Side-chain changes in a nanobody designed against a putative dehydratase

The target is a putative pterin-4-alpha-carbinolamine dehydratase from Alphaproteobacteria.

Target sequence: MADLLPESERDAALAPLLESGWTVADGRDALTRSYQFRNFIDAFGFMTRAAIWAEKWKHHPEWSNVYNRVDVTLTTHDAGGLTELDVKLAKKMNQLADD

Starting nanobody, numbered sequentially rather than by an antibody scheme: EVQLVESGGGLVQPGGSLRLSCAASGFTFSSYNIIHWVRRAPGKGEELVARLILLGDDTYYADSVKGRFTISADISKNTAYLQMNSLRVEDTAVYYCARREVIRGGRGFGVSELHWGQGTLVTVSS

In silico complex, binder last:
């Protein structure tokens, strides 16, 4: 299930995320985004809610928090790049950040 | 030169319909394009009204227009459209078409900056 995004579907799967503020670096097949919140409480609340979904799906981000900023990197190490799990979690994080 | 030219604006009564067009010249719309319709009402900031991501046919509509407006594109005619139905006085604004594209480099992936048209005025008044 955690296979690399098929080349034929990759661009379409990623385009909505790119439009929302995610990027894919040329040197690493990973989605990255920075989220900015009003304060630490909101940033940590976002991380807490995201962590629940990450554990439910058994797919966890590489992330850090400095005050009101949360930096996120998503990739699937076992697959060596981006899979549908990375896209799914990125979409969920966008939804949680908008709430 | 690269241009987006909006047309189809005008004066219409509440409840009426208009179809805005956004014709591209100097470049060709492709499936890697992302089309925006943005409006600016007098004395107000910009509001993203609708967006079409041609890859995968993904659409977004602002809550204020959902169910009434439809964004589309015809690549063969190099034109994007905004169908506006059940128009209200609060829809009065200058409507801008904007476009950017998904840029692929190796496995890297991003979006270009927005390129804006000059706008077309829509006035909804009885």
């Amino acid at each position: 299930m955690a296979d690399l995004l098929p080349e034929s579907e990759r661009d379409a799967a990623l385009a909505p995320l790119l439009e929302s503020g995610w990027t894919v670096a040329d040197g690493r097949d990973a989605l990255t985004r920075s989220y900015q919140f009003r304060n630490f409480i909101d940033a940590f609340g976002f991380m807490t809610r995201a962590a629940i979904w990450a554990e439910k799906w058994k797919h966890h981000p590489e992330w850090s928090n400095v005050y009101n900023r949360v930096d996120v990197t998503l990739t699937t190490h076992d697959a060596g790049g981006l899979t549908e799990l990375d896209v799914k979690l990125a979409k969920k994080m966008n939804q949680l950040a908008d709430d | 030169e690269v241009q987006l030219v909006e047309s189809g604006g005008g004066l219409v009564q509440p409840g009426g319909s208009l179809r805005l067009s956004c014709a591209a010249s100097g470049f060709t719309f492709s499936s890697y394009n992302i089309i925006h319709w943005v409006r600016r009402a007098p004395g107000k900031g910009e509001e993203l009204v609708a967006r079409l991501i041609l890859l995968g046919d993904d659409t977004y509509y602002a809550d204020s227009v959902k169910g009434r407006f439809t964004i589309s594109a015809d690549i063969s005619k190099n034109t994007a459209y905004l169908q506006m139905n059940s128009l209200r006085v609060e829809d009065t604004a200058v409507y801008y078409c904007a476009r950017r594209e998904v840029i692929r480099g190796g496995r890297g992936f991003g979006v270009s900056e927005l390129h804006w048209g000059q706008g077309t005025l829509v006035t909804v008044s009885s």

All structures and binding outcomes described here are computed, and none has been measured.

1. The first mutant combines Arg107→Asp and Val111→Glu in the nanobody's CDR3. Arg107 grazes target Val24, Ala25 and Asp26, while Val111 rests on target Leu18. The pair is expected to reduce affinity and is dropped. Neither new side chain can be placed reliably. Added negative charge may be unwelcome near an aspartate and a leucine, but the two effects cannot be separated.

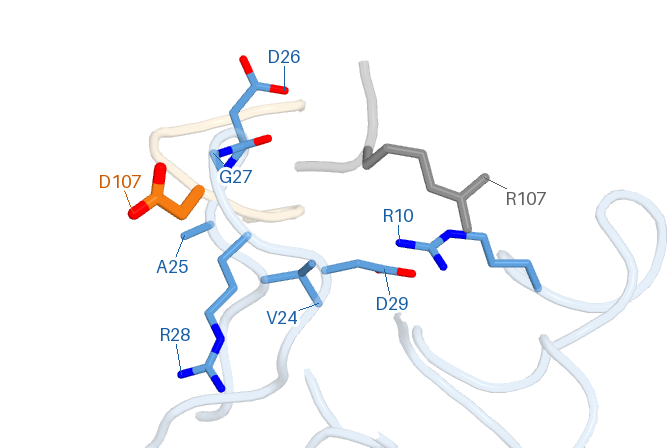
Arg107→Asp overlaid on the parent pose near target Arg10 and Val24 to Asp29, with the old side chain gray, the new one orange and target residues blue. Each close-up shows one of several predicted models, with close polar atoms joined by dashes; only those that persist from model to model count as bonds in the text.

2. Val102→Ile enlarges a CDR3 residue that only just reaches target Ala15 and Leu18. Predicted binding is stronger, and this mutant becomes the parent sequence. Ile102 sits against Ala15, which loses its contact with nanobody Leu55. The extra carbon probably fills space beside this nonpolar part of the helix.

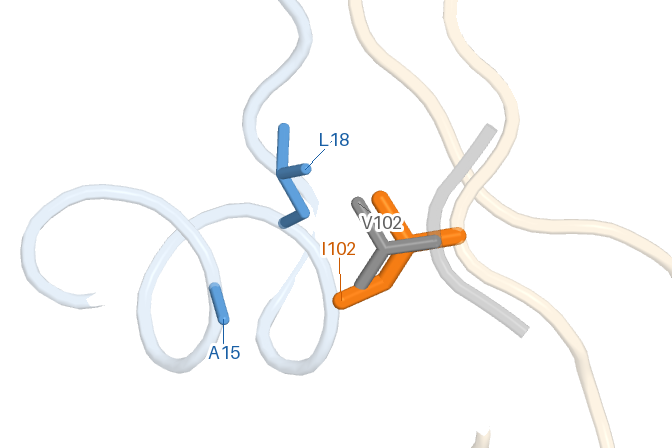
Val102→Ile beside target Ala15 and Leu18.

3. Ile34→Tyr in CDR1 is paired with Gly108→Met in CDR3. Ile34 lies against target Glu19, and Gly108 skims the target loop from Val24 to Asp26. Predicted binding is much weaker, so the parent sequence stands. The new contacts are uncertain. Both changes add bulk, and either could crowd the interface.

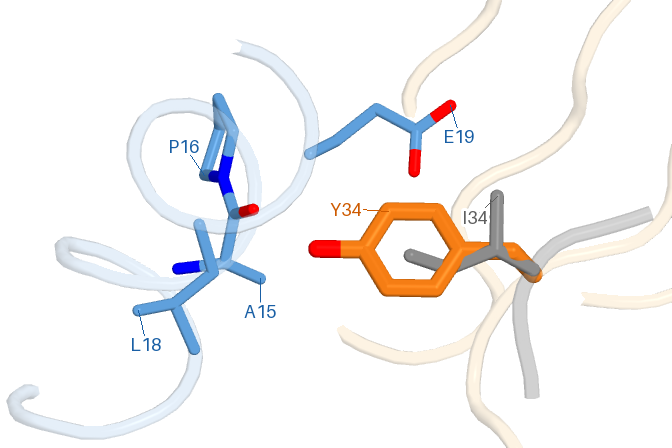
Ile34→Tyr overlaid on the parent pose, with target Ala15, Pro16, Leu18 and Glu19.

4. Ile34→Asn alone replaces the same neighbor of target Glu19. It is expected to hurt greatly and is discarded. No dependable bound structure emerges, but a small polar amide may be unable to match the way isoleucine fits against the glutamate.

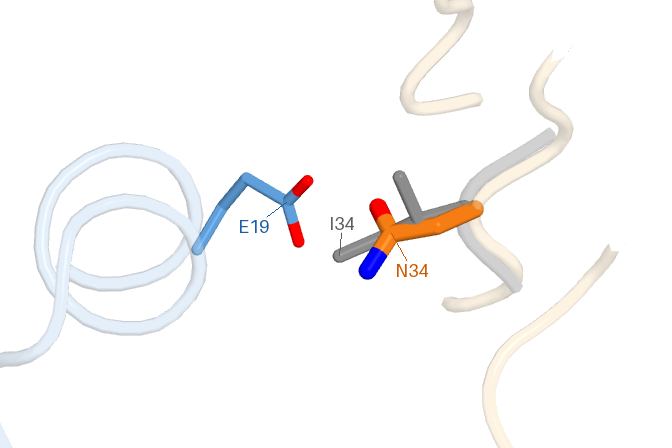
Ile34→Asn overlaid on the parent pose beside target Glu19.

5. Arg104→Ser shortens a CDR3 residue that leans on target Asp11 and forms a salt bridge with it. Predicted binding is essentially unchanged, and arginine stays. Serine hardly reaches Asp11, and nanobody Phe109 loses contact with target Asp11 and Leu14. The salt bridge seems dispensable in this background, perhaps because water competes for both charges.

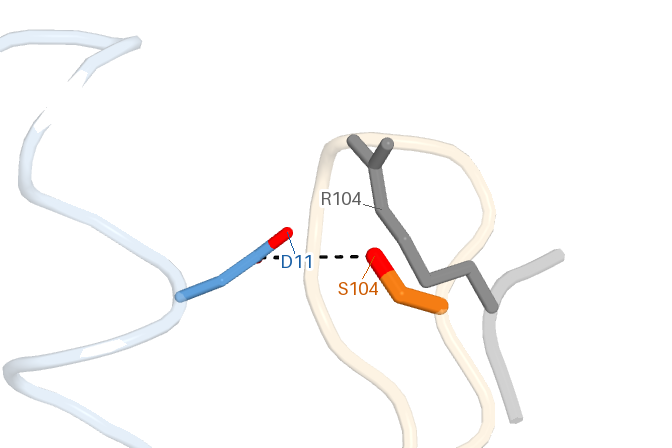
Arg104→Ser beside target Asp11.

6. Leu55→Met alters a CDR2 residue that covers target Asp11 and Ala12. The change is expected to reduce affinity and is not kept. Methionine's placement is unresolved, though its flexible, unbranched chain may settle on the helix less readily than leucine.

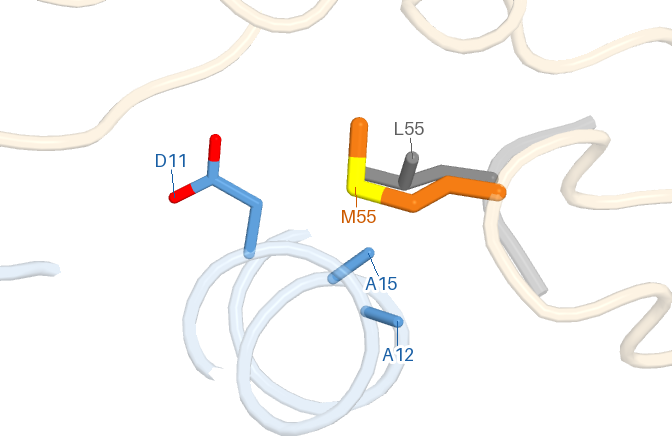
Leu55→Met with target Asp11, Ala12 and Ala15.

7. Arg104→His and Gly110→Thr are made together in CDR3. Arg104 pairs with target Asp11, and Gly110 brushes target Leu18. The combination is expected to enhance affinity, and both changes enter the parent sequence. His104 makes only faint contact with Asp11, while Thr110 meets target Thr23. Nanobody Arg107 now reaches target Asp29, and target Ala15 contacts nanobody Phe109 in place of Ile102. The threonine's added packing is a plausible source of the gain, although this mutant does not isolate it.

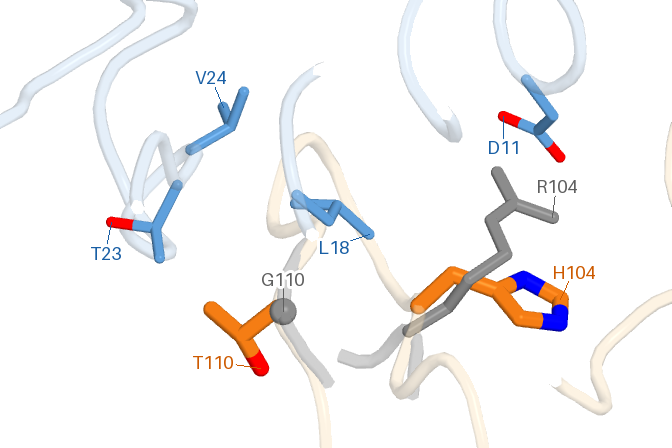
Arg104→His and Gly110→Thr with target Asp11, Leu18, Thr23 and Val24.

8. Ile102→His replaces a side chain that now rests on target Leu18. Predicted binding is far weaker, and isoleucine is retained. The mutant has no trustworthy pose, but a polar ring probably suits this nonpolar patch less well than valine or isoleucine.

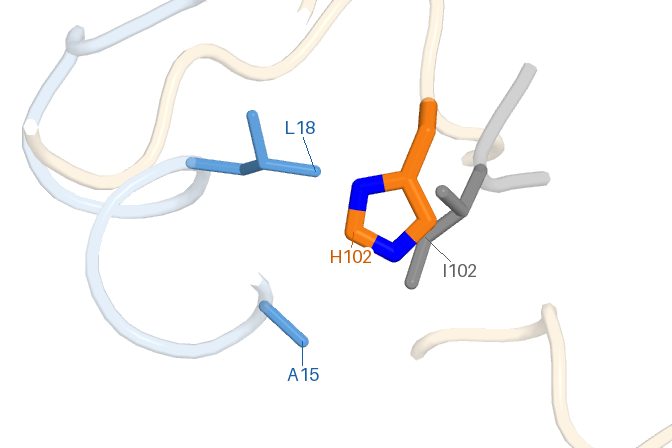
Ile102→His overlaid on the parent pose near target Ala15 and Leu18.

9. Gly106→Tyr and Gly108→Leu give side chains to two CDR3 glycines. Both lightly touch target Asp26, and Gly108 also borders target Val24 and Ala25. The pair is expected to reduce affinity sharply and is set aside. Neither residue is positioned with confidence. The loop may need glycine's small size or backbone freedom at one or both sites.

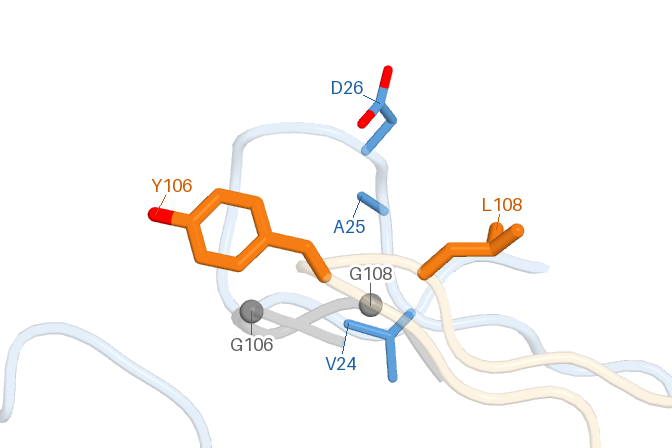
Gly106→Tyr and Gly108→Leu with target Val24, Ala25 and Asp26.

10. Ile53→Ser changes a CDR2 residue lying across target Ala15 and Pro16. It is expected to hurt substantially, so Ile53 remains. Serine's contacts cannot be assigned, but it is probably too short and polar to cover these nonpolar residues.

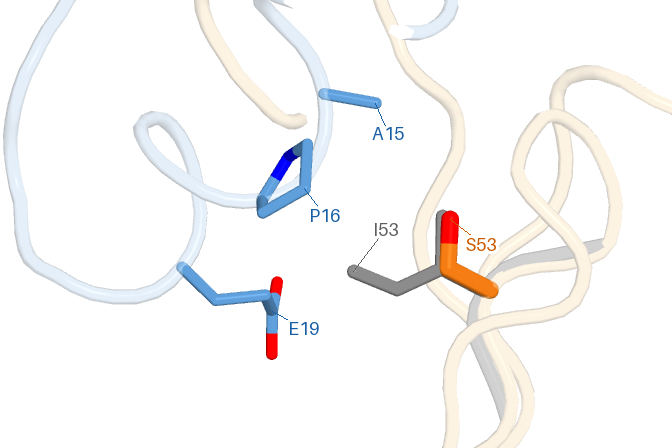
Ile53→Ser overlaid on the parent pose, with target Ala15, Pro16 and Glu19.

11. Leu55→Thr accompanies Phe109→Ser. Leu55 touches target Asp11 and Ala12. Phe109, in CDR3, nestles among target Asp11, Leu14, Ala15, Leu18 and Val24, and its backbone hydrogen-bonds to that of Val24. Predicted binding is much weaker, and neither change is kept. The bound arrangement is uncertain. Losing the ring's broad hydrophobic contact is a likely cause, although threonine may contribute.

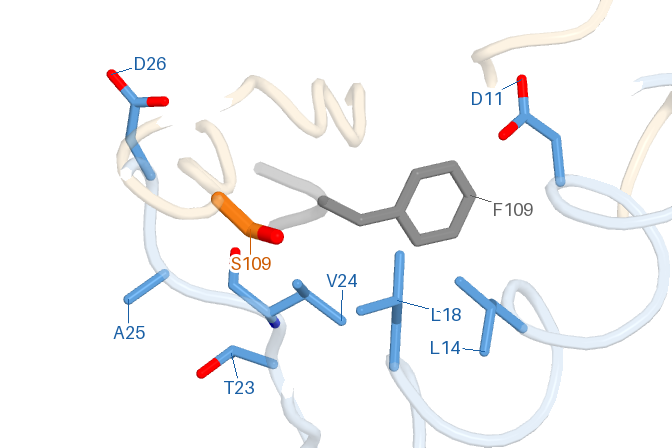
Phe109→Ser overlaid on the parent pose among target Asp11, Leu14, Leu18 and Thr23 to Asp26.

12. Phe109→Leu exchanges that same ring, lodged between the target helix and Val24, for an aliphatic side chain. The change is expected to help and joins the parent sequence. Leu109 keeps the backbone hydrogen bond and the contacts with target Leu14, Leu18 and Val24. Nanobody Ile102 regains target Ala15, while nanobody Arg107 leaves target Asp29. A smaller hydrophobic residue may fit this space more comfortably.

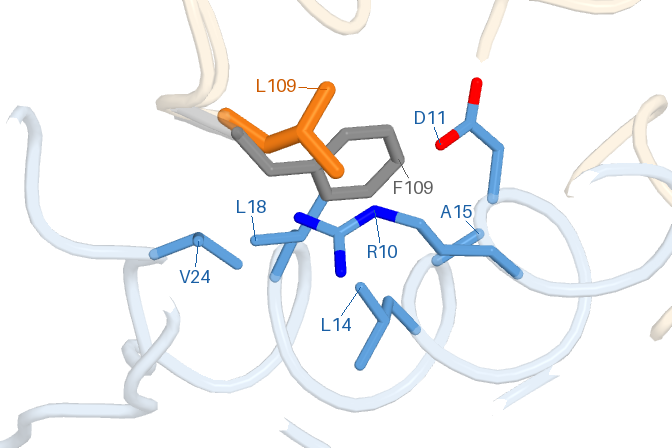
Phe109→Leu among target Arg10, Asp11, Leu14, Ala15, Leu18 and Val24.

13. Leu55→Val trims the residue over target Asp11 and Ala12. Predicted affinity is about the same, and the parent sequence keeps leucine. Valine maintains both contacts. Taken with the methionine result, this suggests that a branched nonpolar side chain suits the site, with some latitude in length.

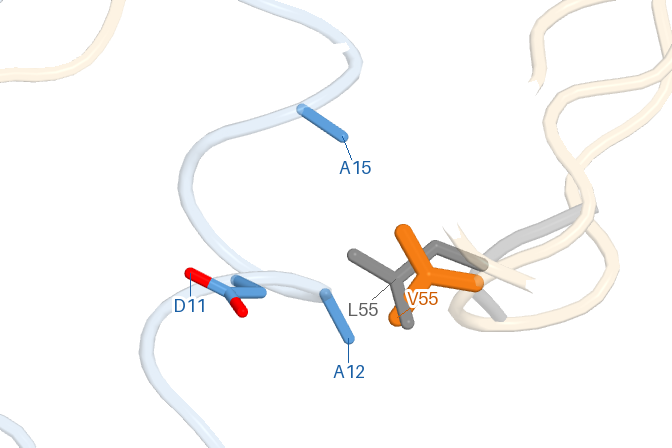
Leu55→Val with target Asp11, Ala12 and Ala15.

14. Gly108→Asn adds an amide where the nanobody passes close to target Val24, Ala25 and Asp26. Predicted binding is far weaker, and glycine stays. Asn108 forms a hydrogen bond to Asp26, so the contacts do not explain the loss. A side chain here may disturb the loop's shape, which would also fit the double mutants carrying methionine or leucine at this position.

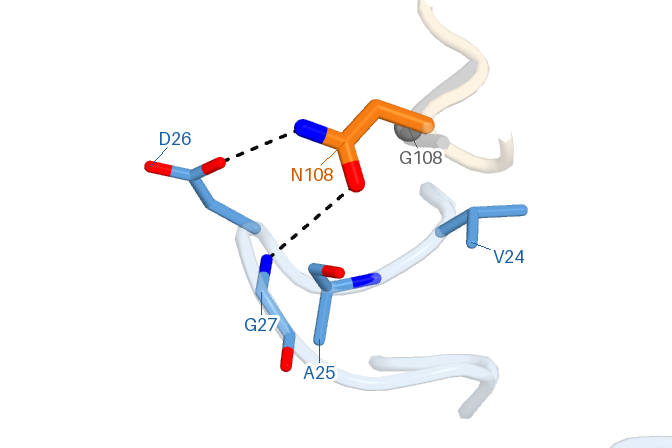
Gly108→Asn beside target Val24 to Gly27.

15. His104→Arg restores the starting residue where histidine, in the current parent model, hydrogen-bonds to target Asp11. The change is expected to enhance affinity and is adopted. Arg104 again forms a salt bridge with Asp11, and its charge may give it the edge over histidine, although serine's earlier tie shows that charge is not the whole explanation. The result also points to Thr110 as the helpful change in mutant 7.

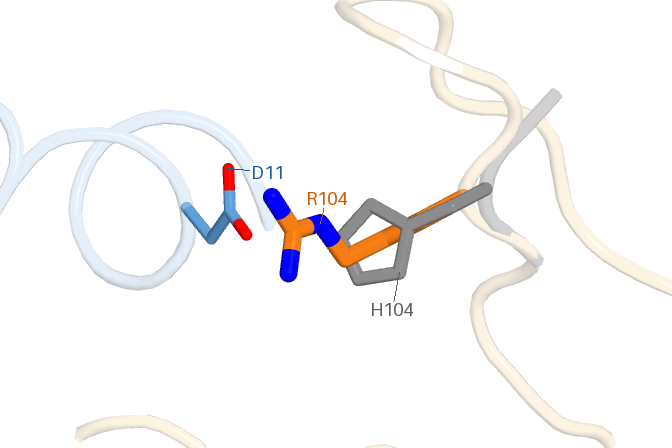
His104→Arg beside target Asp11.

16. Leu55→Gly is combined with Leu109→Ile. Leu55 now contacts target Asp11, Ala12 and Ala15. Leu109 contacts target Asp11, Leu14, Leu18 and Val24 and retains its backbone bond to Val24. The pair is expected to reduce affinity greatly and is rejected. No reliable pose is available. Glycine removes a nonpolar side chain and isoleucine moves a branch closer to the backbone, so either could spoil the fit.

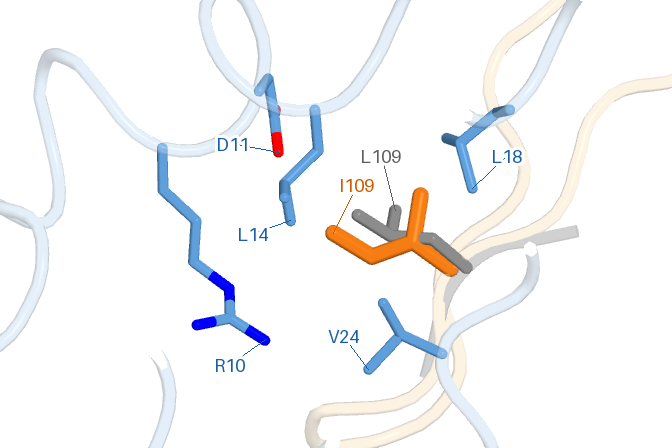
Leu109→Ile among target Arg10, Asp11, Leu14, Leu18 and Val24.

The best design overall is mutant 15, which carries Val102→Ile, Phe109→Leu and Gly110→Thr. Its predicted binding is much stronger than that of the starting nanobody, and its interface is modelled with confidence.

Final sequence: EVQLVESGGGLVQPGGSLRLSCAASGFTFSSYNIIHWVRRAPGKGEELVARLILLGDDTYYADSVKGRFTISADISKNTAYLQMNSLRVEDTAVYYCARREIIRGGRGLTVSELHWGQGTLVTVSS

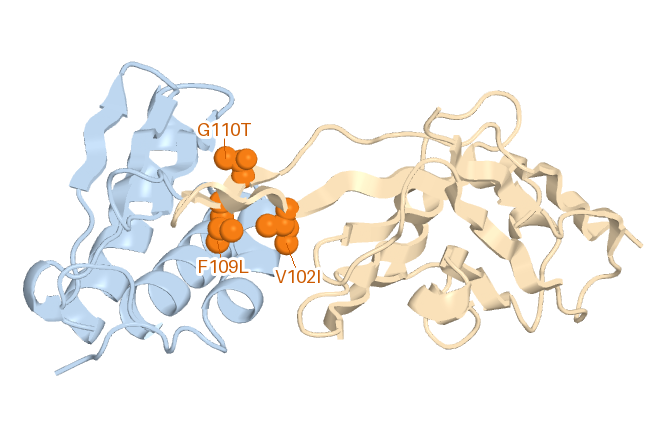
The whole final complex, with the target pale blue, the nanobody pale orange and the side chains that differ from the start as orange spheres.

The predictions favor a binder that covers the target's Ala12, Leu14, Ala15, Pro16, Leu18 and Val24 with branched hydrophobic side chains. On the nanobody, these are isoleucine at 53 and 102, leucine or valine at 55, and leucine at 109, whose backbone also bonds to target Val24. Nanobody Thr110 and Val111 extend this surface over target Thr23 and Leu18.

Two acidic target residues flank that patch in the model. Glu19 meets nanobody Ile34 and Arg51, with a hydrogen bond from His36 and a salt bridge from Arg100. Asp11 engages nanobody Tyr32 and position 104, where arginine is preferred to histidine but seems not to be essential. Nanobody Arg107 adds salt bridges to target Glu7 and Asp29, despite lying near target Arg10.

The predictions disfavor polar replacements at nanobody positions 34, 53 and 102, methionine at 55, and replacing Gly108. Acidic residues at 107 and 111, tyrosine at 34 or 106, threonine or glycine at 55, and serine or isoleucine at 109 also look unfavorable, though that evidence comes only from paired changes.